How can a small protein grip a helix whose exposed face is mostly greasy? Leucine, valine and aromatic side chains offer few hydrogen bonds to steer a partner into place, so a binder must match their shape while shielding them from water. That is the problem at this site on a STAS/SEC14 domain-containing protein from Archangiaceae.

The target sequence: MAGADGPRWANTVTPARFLSIDDTFWPLLVIRMHGSPTDEQYQDYLDMMTRYLRRGEAYTSIIDMSQAGVSTPGQRQLLADWCRENDRLLRERLLGTSFIVTSALQRLLVNVVFYLKPPTQPHIVVARWEQALPWAADRLEAAGFARHAAQVRRHPALRSAASGG

The starting design, a 69-residue minibinder with two helices: NDVSDEDLTEEERAARAAREAKLLPKAEKLRKKVIKSKKENGKAPDVFDDSDPEVVQRFLDFAAAFGDV

Predicted complex (target, then binder):
């Protein structure tokens, strides 16, 4: 079949090169942060996150921060406000978040922050996709999404990592 | 510094990684102090007098970024 434009690709949303949202394996939502978005791009990202949150389905997220830049104070305030405004739906629908943070220093410090003020939903902080994907699949399976969990466990990133080995 | 990781040259990335490696043991010391303070006093330490200032600043930046997730 030439031109492999499947329905899942049509549902992929990429608000900017510095911030992307990939729903190909929904109810797994993958967010990648690559550099530093503008405040406008960051607000567009939050608007898209609101749309996913309002779909009415439980889901789990992977946030890849491995290439993330420093957020601005305005962006941190936007996120805090967004979380507060959406607190009830996040508690009802977000099954957990995997944070991919490749720097050992950053992982150590983020884990200290989370020790003091744990996120409301389950979370892990890991170095690689090989750790994040099985955890996200476990979140989905525990919530009754066994078929989707199996698809996440077969994610291409896991096959690529296993072959490089 | 407003420069993201993707804007750094390879030499700048290597220098950043080397600096982070030197800071890691100091961050482990901060981690231990925070855990002890939380267990004993129910909160983070009021002061970080014996901690590396760059480690403290990075910790505070992450607390601001991640404290409401």
């Amino acid at each position: 079949m030439a031109g492999a434009d499947g329905p899942r690709w049509a549902n992929t949303v990429t608000p900017a090169r510095f911030l992307s949202i990939d729903d190909t394996f929904w109810p797994l939502l993958v967010i990648r942060m690559h550099g530093s978005p503008t405040d406008e791009q960051y607000q567009d990202y939050l608007d898209m996150m609101t749309r996913y949150l309002r779909r009415g389905e439980a889901y789990t997220s992977i946030i890849d921060m491995s290439q993330a830049g420093v957020s601005t104070p305005g962006q941190r305030q936007l996120l805090a406000d967004w979380c507060r405004e959406n607190d009830r739906l996040l508690r009802e629908r977000l099954l957990g978040t995997s944070f991919i943070v490749t720097s050992a220093l950053q992982r150590l410090l983020v884990n200290v922050v989370f020790y003091l003020k744990p996120p409301t939903q389950p979370h892990i902080v890991v170095a690689r996709w090989e750790q994040a994907l099985p955890w996200a699949a476990d979140r989905l399976e525990a919530a009754g999404f066994a078929r989707h969990a199996a698809q996440v466990r077969r994610h291409p990133a896991l096959r690529s990592a296993a072959s490089g080995g | 510094n407003d420069v993201s990781d993707e804007d750094l040259t390879e030499e700048e990335r290597a220098a950043r990684a080397a600096r982070e490696a030197k800071l890691l043991p100091k961050a482990e010391k901060l981690r231990k102090k925070v855990i002890k303070s939380k267990k004993e006093n129910g909160k983070a330490p009021d002061v970080f007098d014996d901690s590396d200032p760059e480690v403290v600043q990075r910790f505070l930046d992450f607390a601001a970024a991640f404290g409401d997730v």

All structures and outcomes here are predictions, untested by experiment. Each round is compared with the incumbent, the best design so far. Residues belong to the binder unless marked as the target's.

## Round 1: G67W and D68W

G67 ends helix 2 and grazes target V113 and K117, while D68 brushes target C83 and K117. True or false: two tryptophans here strengthen binding?

False; predicted binding gets weaker, and the starting design stays. W67 meets target L79 and K117, and W68 reaches target Y42, Y45 and M49. The binder shifts, suggesting that accommodating the rings disturbs the original fit.

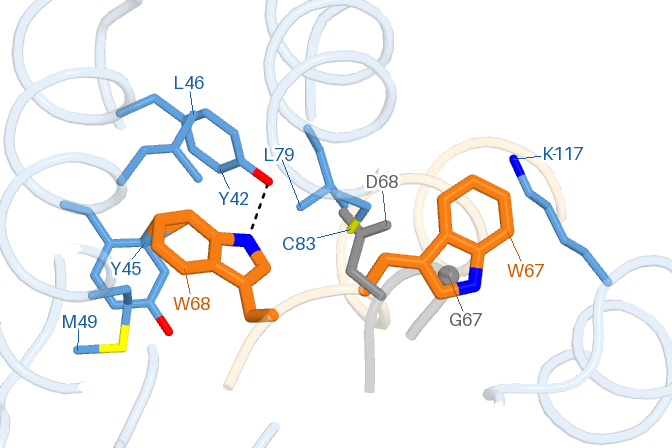
G67W and D68W near target Y42, Y45, M49, L79 and K117, with the old binder overlaid on the new pose, old side chains gray, new ones orange and target residues blue. Here and below, any dashes link polar atoms that lie close in one sampled model; the discussion ignores those that don't recur across predictions.

## Round 2: R16T and V34L

In helix 1, R16 skims target Q106 and V34 rests on target V112 and L116. Is this pair positive, negative or null for affinity?

Most likely null, by prediction, so neither change is kept. T16 has no lasting contact, L34 keeps valine's partners, and A44 loses target L116. Position 34 seems to tolerate a slightly larger hydrophobic residue.

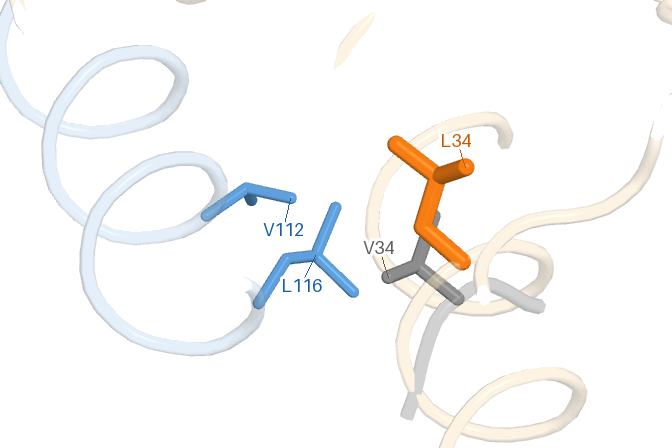
V34L beside target V112 and L116.

## Round 3: E28P and L30F

Within helix 1, E28 lies against target L108 and L30 just reaches target V112. Is binding weaker or stronger with these changes?

Far weaker, in the prediction, and the variant cannot be placed reliably. Proline lacks the backbone NH that a helix needs, making it the likelier culprit, though F30 may contribute.

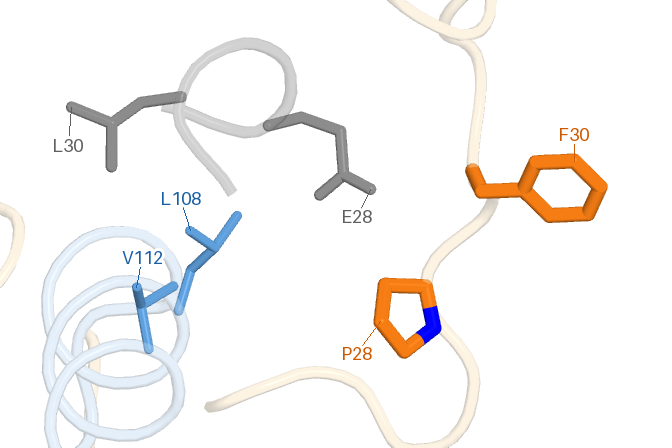
E28P and L30F, overlaid on the earlier pose, near target L108 and V112.

## Round 4: L23I and A27L

A turn apart on helix 1, L23 touches target L105 and A27 touches target L108. Does this variant bind more tightly or more loosely than the incumbent?

Much more loosely, the model predicts, and no dependable complex emerges. Leucine may crowd a space suited to alanine, and isoleucine's branch near the backbone may also fit poorly.

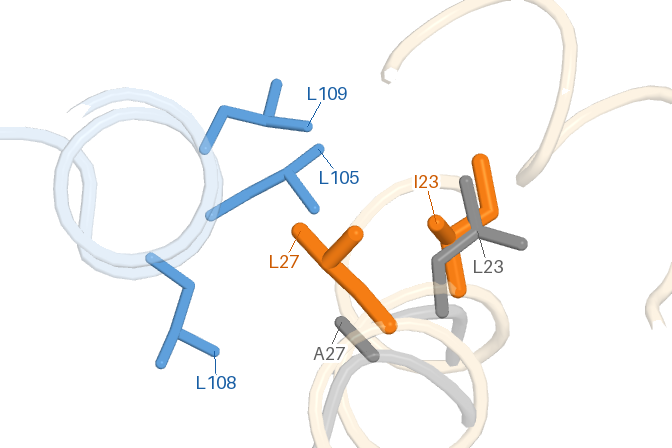
L23I and A27L beside target L105, L108 and L109.

## Round 5: E20A and F66N

E20 hydrogen-bonds to target S103 and leans on target L105. F66, in helix 2, nestles among target M65, F99, V110 and F114. What do the changes do to affinity?

They lower predicted affinity sharply, leaving the binder's placement uncertain. Alanine cannot supply that hydrogen bond and asparagine is a poor substitute for a buried ring; either loss could be responsible.

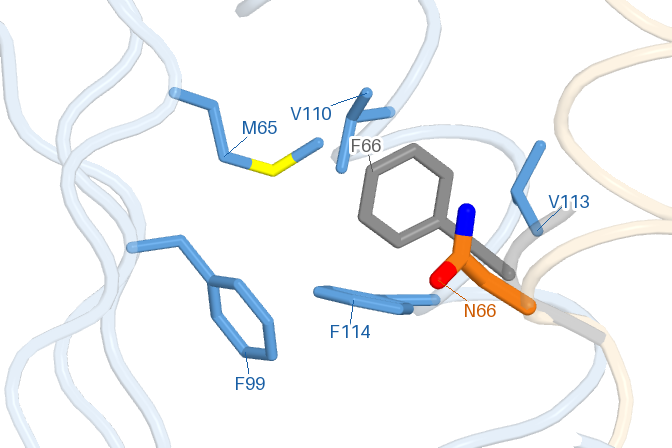
F66N, overlaid on the earlier pose, among target M65, F99, V110 and F114.

## Round 6: E6Q and R58Y

E6, in the opening loop, has no regular partner, while R58 in helix 2 touches target L105. Are the changes good or bad for binding?

Very bad, as computed. Y58 contacts target L105 and L109, Q6 grazes target A16, H34 and G35, and K38 loses target L116. These small differences do not explain so large a drop.

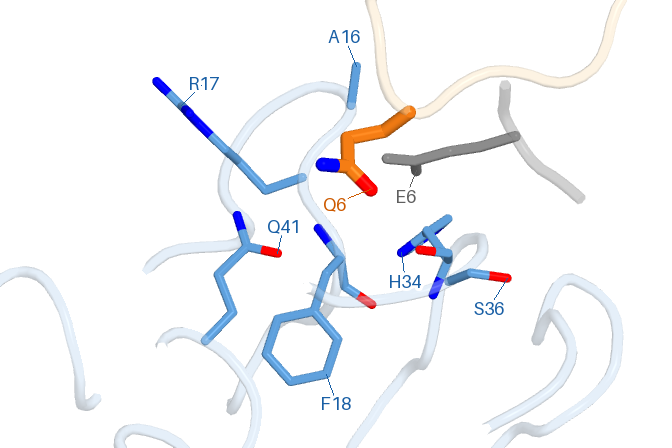
E6Q near target A16, R17 and H34, with the old binder overlaid on the new pose.

## Round 7: V34E and V69T

V34 sits against target V112 and L116, whereas the terminal V69 holds nothing consistently. True or false: these polar replacements strengthen binding?

False; modelled binding is far weaker, with no trustworthy arrangement of the two chains. Burying glutamate's charge against hydrocarbon is the probable cost, although T69 cannot be cleared.

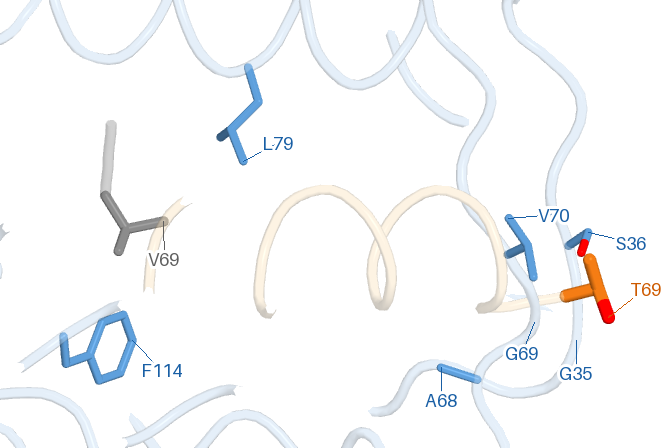
V69T, overlaid on the earlier pose, near target V70, L79 and F114.

## Round 8: K38M and A44G

K38 in helix 1 lies along target Y115 and L116, and loop residue A44 also touches that leucine. Would you rate this pair positive, negative or null?

Strongly negative for expected affinity, and the binder finds no clear seat. Glycine removes a contacting methyl and may loosen the loop, while methionine gives up a charge that may suit this edge.

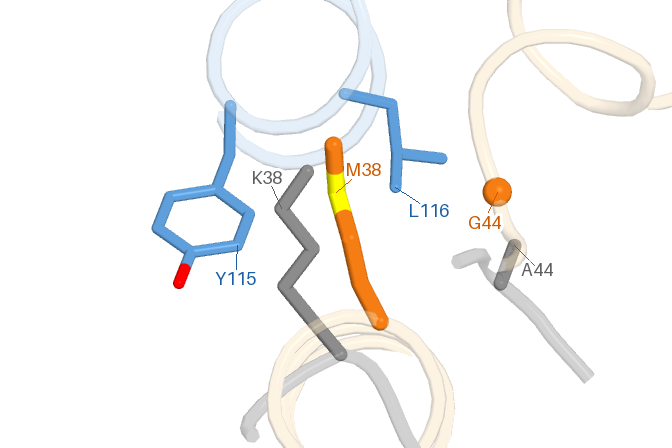
K38M and A44G beside target Y115 and L116.

## Round 9: L23E and I35R

Along helix 1, L23 covers target L105 and I35 meets target Y115. Is binding weaker or stronger with charges here?

Much weaker, by prediction, with no reliable pose, so the starting design remains the incumbent. Both changes put water-loving groups at hydrophobic contacts, which probably makes them costly to bury.

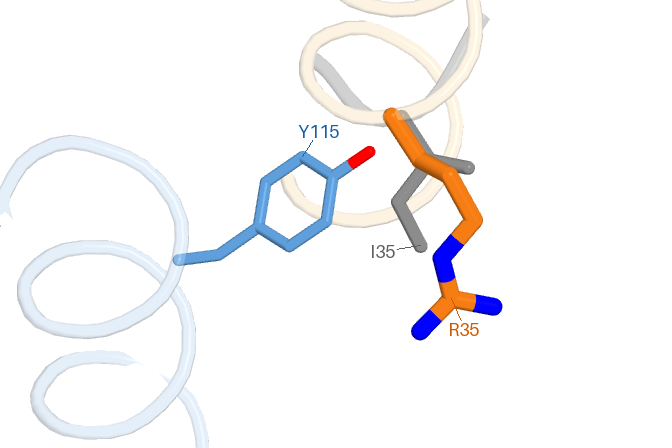
I35R beside target Y115.

## Round 10: R16K and V69L

R16 only brushes target Q106, and V69 has no settled partner. Does the variant hold the target more tightly or more loosely?

More tightly, the model says, and it becomes the incumbent. L69 tucks against target L79, F99, F114 and P119, and its backbone hydrogen-bonds to that of target T120. E6 gains a backbone hydrogen bond to target Q67. Since K16 makes no lasting contact, leucine filling a hydrophobic hollow is the likelier explanation, though neither change is tested alone.

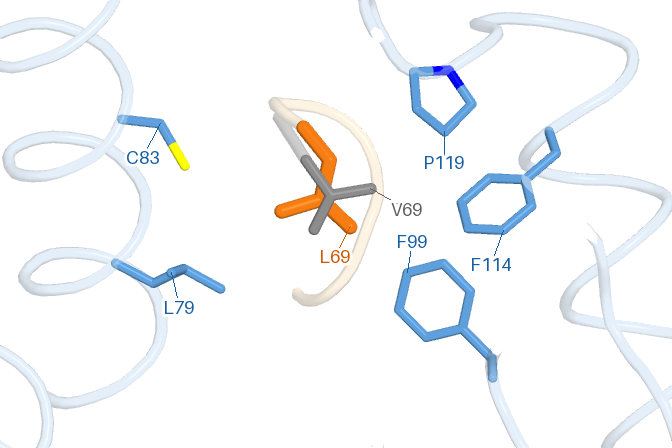
V69L among target L79, F99, F114 and P119.

## Round 11: N1S and F62L

N1 grazes target V70, while F62 in helix 2 presses on target Q106, L109 and V110. What does this pair do to affinity?

It raises predicted affinity, and both changes join the incumbent. S1 has no steady partner, L62 keeps target L109 and V110, and F59 now reaches target L109 too. The smaller leucine may let helix 2 settle better, but S1 could share the credit.

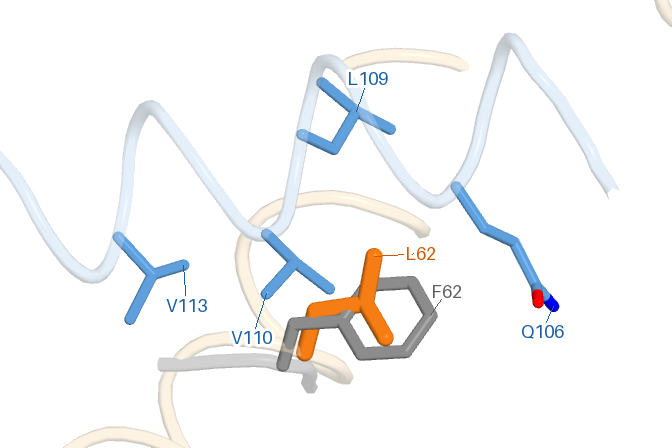
F62L beside target Q106, L109 and V110.

## Round 12: L23F and R31K

L23 touches target L105, and R31 in helix 1 stretches over target L108 and V112. Are these changes good or bad for binding?

Bad, in the prediction, so the round 11 design stays. Both new residues keep those partners, and K38 gains a hydrogen bond to the backbone of target L116. However, L24 loses target L108 and F59 loses target L109, suggesting poorer packing nearby.

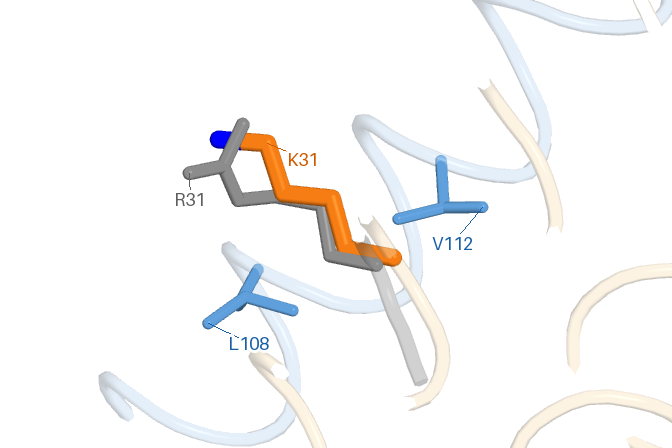
R31K beside target L108 and V112.

## Round 13: L8M and A65I

Loop residue L8 has no stable contact, and A65 in helix 2 skims target S71, R76 and L79. True or false: these changes strengthen binding?

False; computed binding is essentially unchanged, and neither is adopted. M8 stays unengaged and I65 rests on target R76, while L69 loses target P119. The gain and loss may cancel.

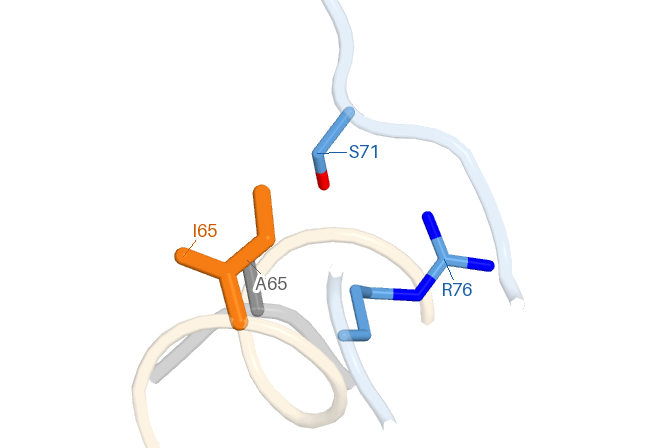
A65I beside target S71 and R76.

## Round 14: L24F and F59N

L24 fits against target A104, L105 and L108, and F59 spans target L109, V112, V113 and L116. Is the pair positive, negative or null for affinity?

Heavily negative, as modelled, with no convincing complex. Asparagine probably cannot replace the ring's broad hydrophobic contact, and F24 may be too bulky.

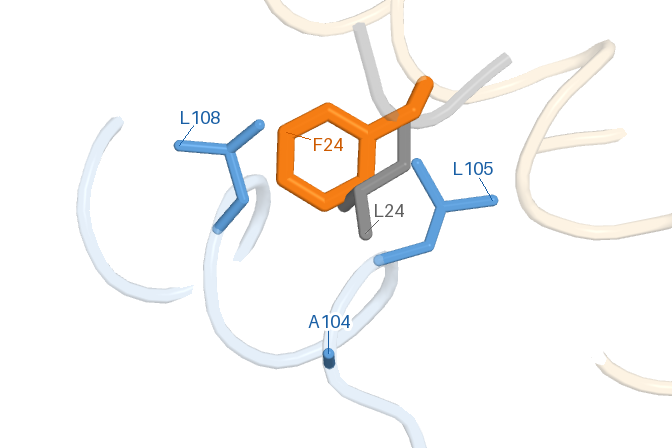
L24F beside target A104, L105 and L108.

## Round 15: A27W and K39F

A27 faces target L108, while K39, farther along helix 1, just reaches target Y115. Is binding weaker or stronger with aromatics here?

Predicted binding is far weaker, and the pose is unresolved. As in round 4, position 27 may lack room for a large residue, though a second change clouds both results.

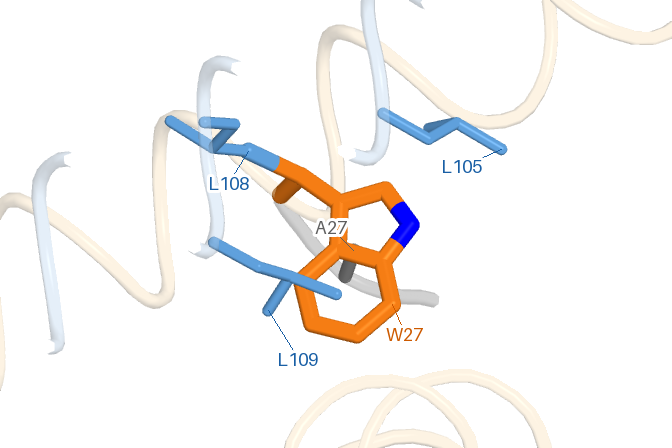
A27W beside target L105, L108 and L109.

## Round 16: R31F and I35F

R31 covers target L108 and V112, and I35 contacts target Y115. Do two phenylalanines make the binder hold more tightly or more loosely?

Far more loosely, according to the model, which cannot position it with confidence. Rigid rings may fail to follow a surface that the original side chains fit, however greasy it is.

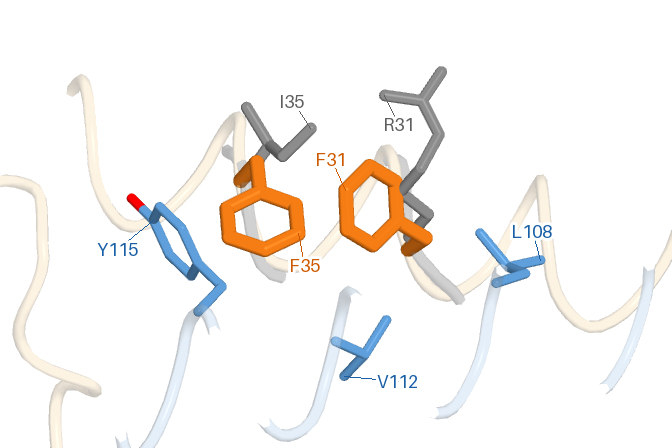
R31F and I35F beside target L108, V112 and Y115.

## Round 17: K38F and A63M

K38 rests on target Y115 and L116, and A63 in helix 2 touches target V113. What happens to affinity?

Predicted affinity falls. F38 keeps lysine's partners and M63 adds target K117, but F59 loses target L109. Extra bulk may nudge helix 2 out of its closest fit.

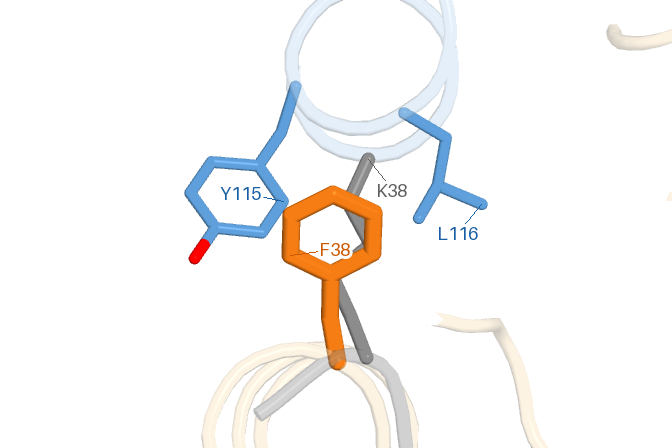
K38F beside target Y115 and L116.

## Round 18: L23Y and K38V

L23 meets target L105 at one end of the patch, and K38 meets target Y115 and L116 at the other. Good or bad for binding?

Very bad, by prediction, with no well-defined placement. Tyrosine may be the wrong shape for position 23, and valine has neither lysine's reach nor its charge.

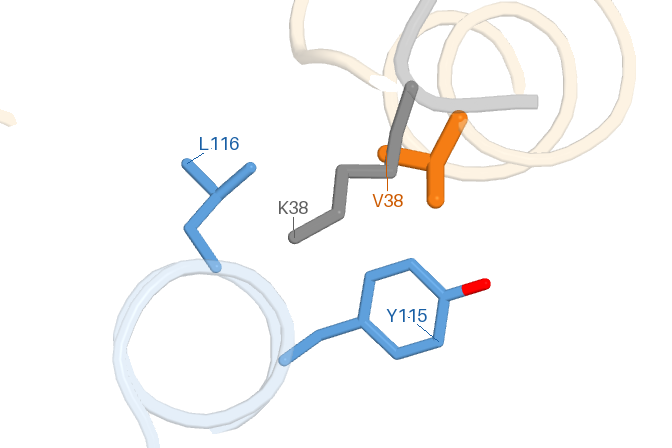
K38V beside target Y115 and L116.

## Round 19: V34A and F59H

V34 and F59 converge on target V112 and L116, with F59 also covering target L109 and V113. True or false: these changes strengthen binding?

False; expected binding is much weaker, the pose is uncertain, and the incumbent stands. A smaller side chain and a more polar ring probably undermine the same hydrophobic cluster.

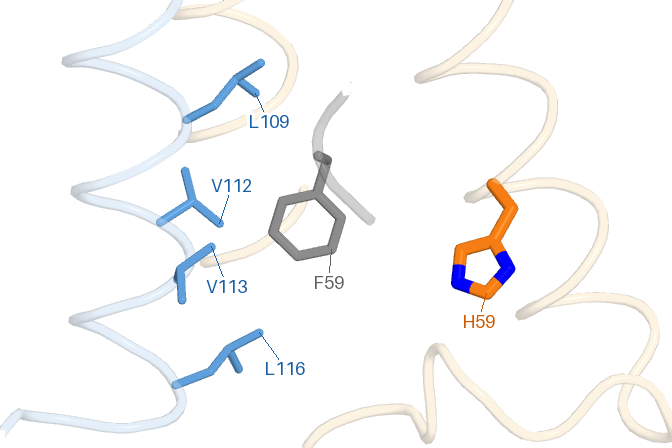
F59H, overlaid on the earlier pose, near target L109, V112, V113 and L116.

## What this target wants

The best design overall comes from round 11 and carries N1S, R16K, F62L and V69L. It has a confidently modelled interface and is predicted to bind better than the start.

Its sequence: SDVSDEDLTEEERAAKAAREAKLLPKAEKLRKKVIKSKKENGKAPDVFDDSDPEVVQRFLDLAAAFGDL

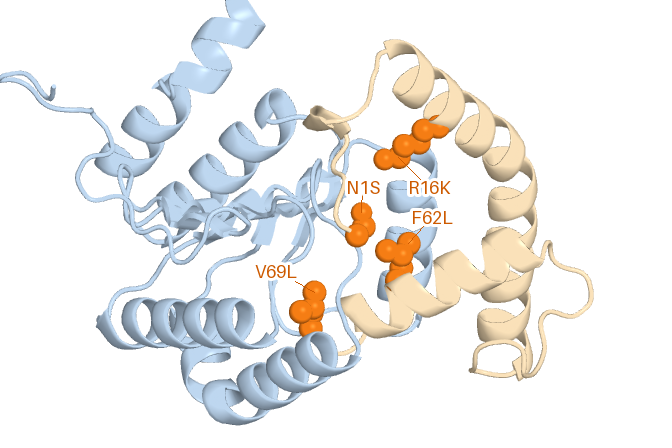
The whole final complex, with the target pale blue, the binder pale orange and side chains that differ from the start as orange spheres.

The predictions favor two helices fitted closely around the target's hydrophobic stretch from A104 to L116, though paired changes make each position's preference an inference. Helix 1 supplies aliphatic L23, L24, V34 and I35, with leucine also tolerated at 34, a small A27, and long R31 and K38, whose charged tips can reach water. E20 adds a hydrogen bond to target S103.

On helix 2, the favored design has aromatic F59 and F66, leucine at 62 and a small A63. At the tail, L69 reaches the hollow lined by target L79, F99, F114 and P119. Polar contacts complete the rim: D68 forms a salt bridge with target K117, and S4, D5 and E6 hydrogen-bond to target Q67.

The predictions argue against proline within helix 1, polar replacements at 23, 34, 35, 59 or 66, and added bulk at 27. They also disfavor trading R31 or K38 for hydrophobic residues, or putting large rings at 67 and 68. On this greasy surface, they favor hydrophobic side chains only where the shape fits.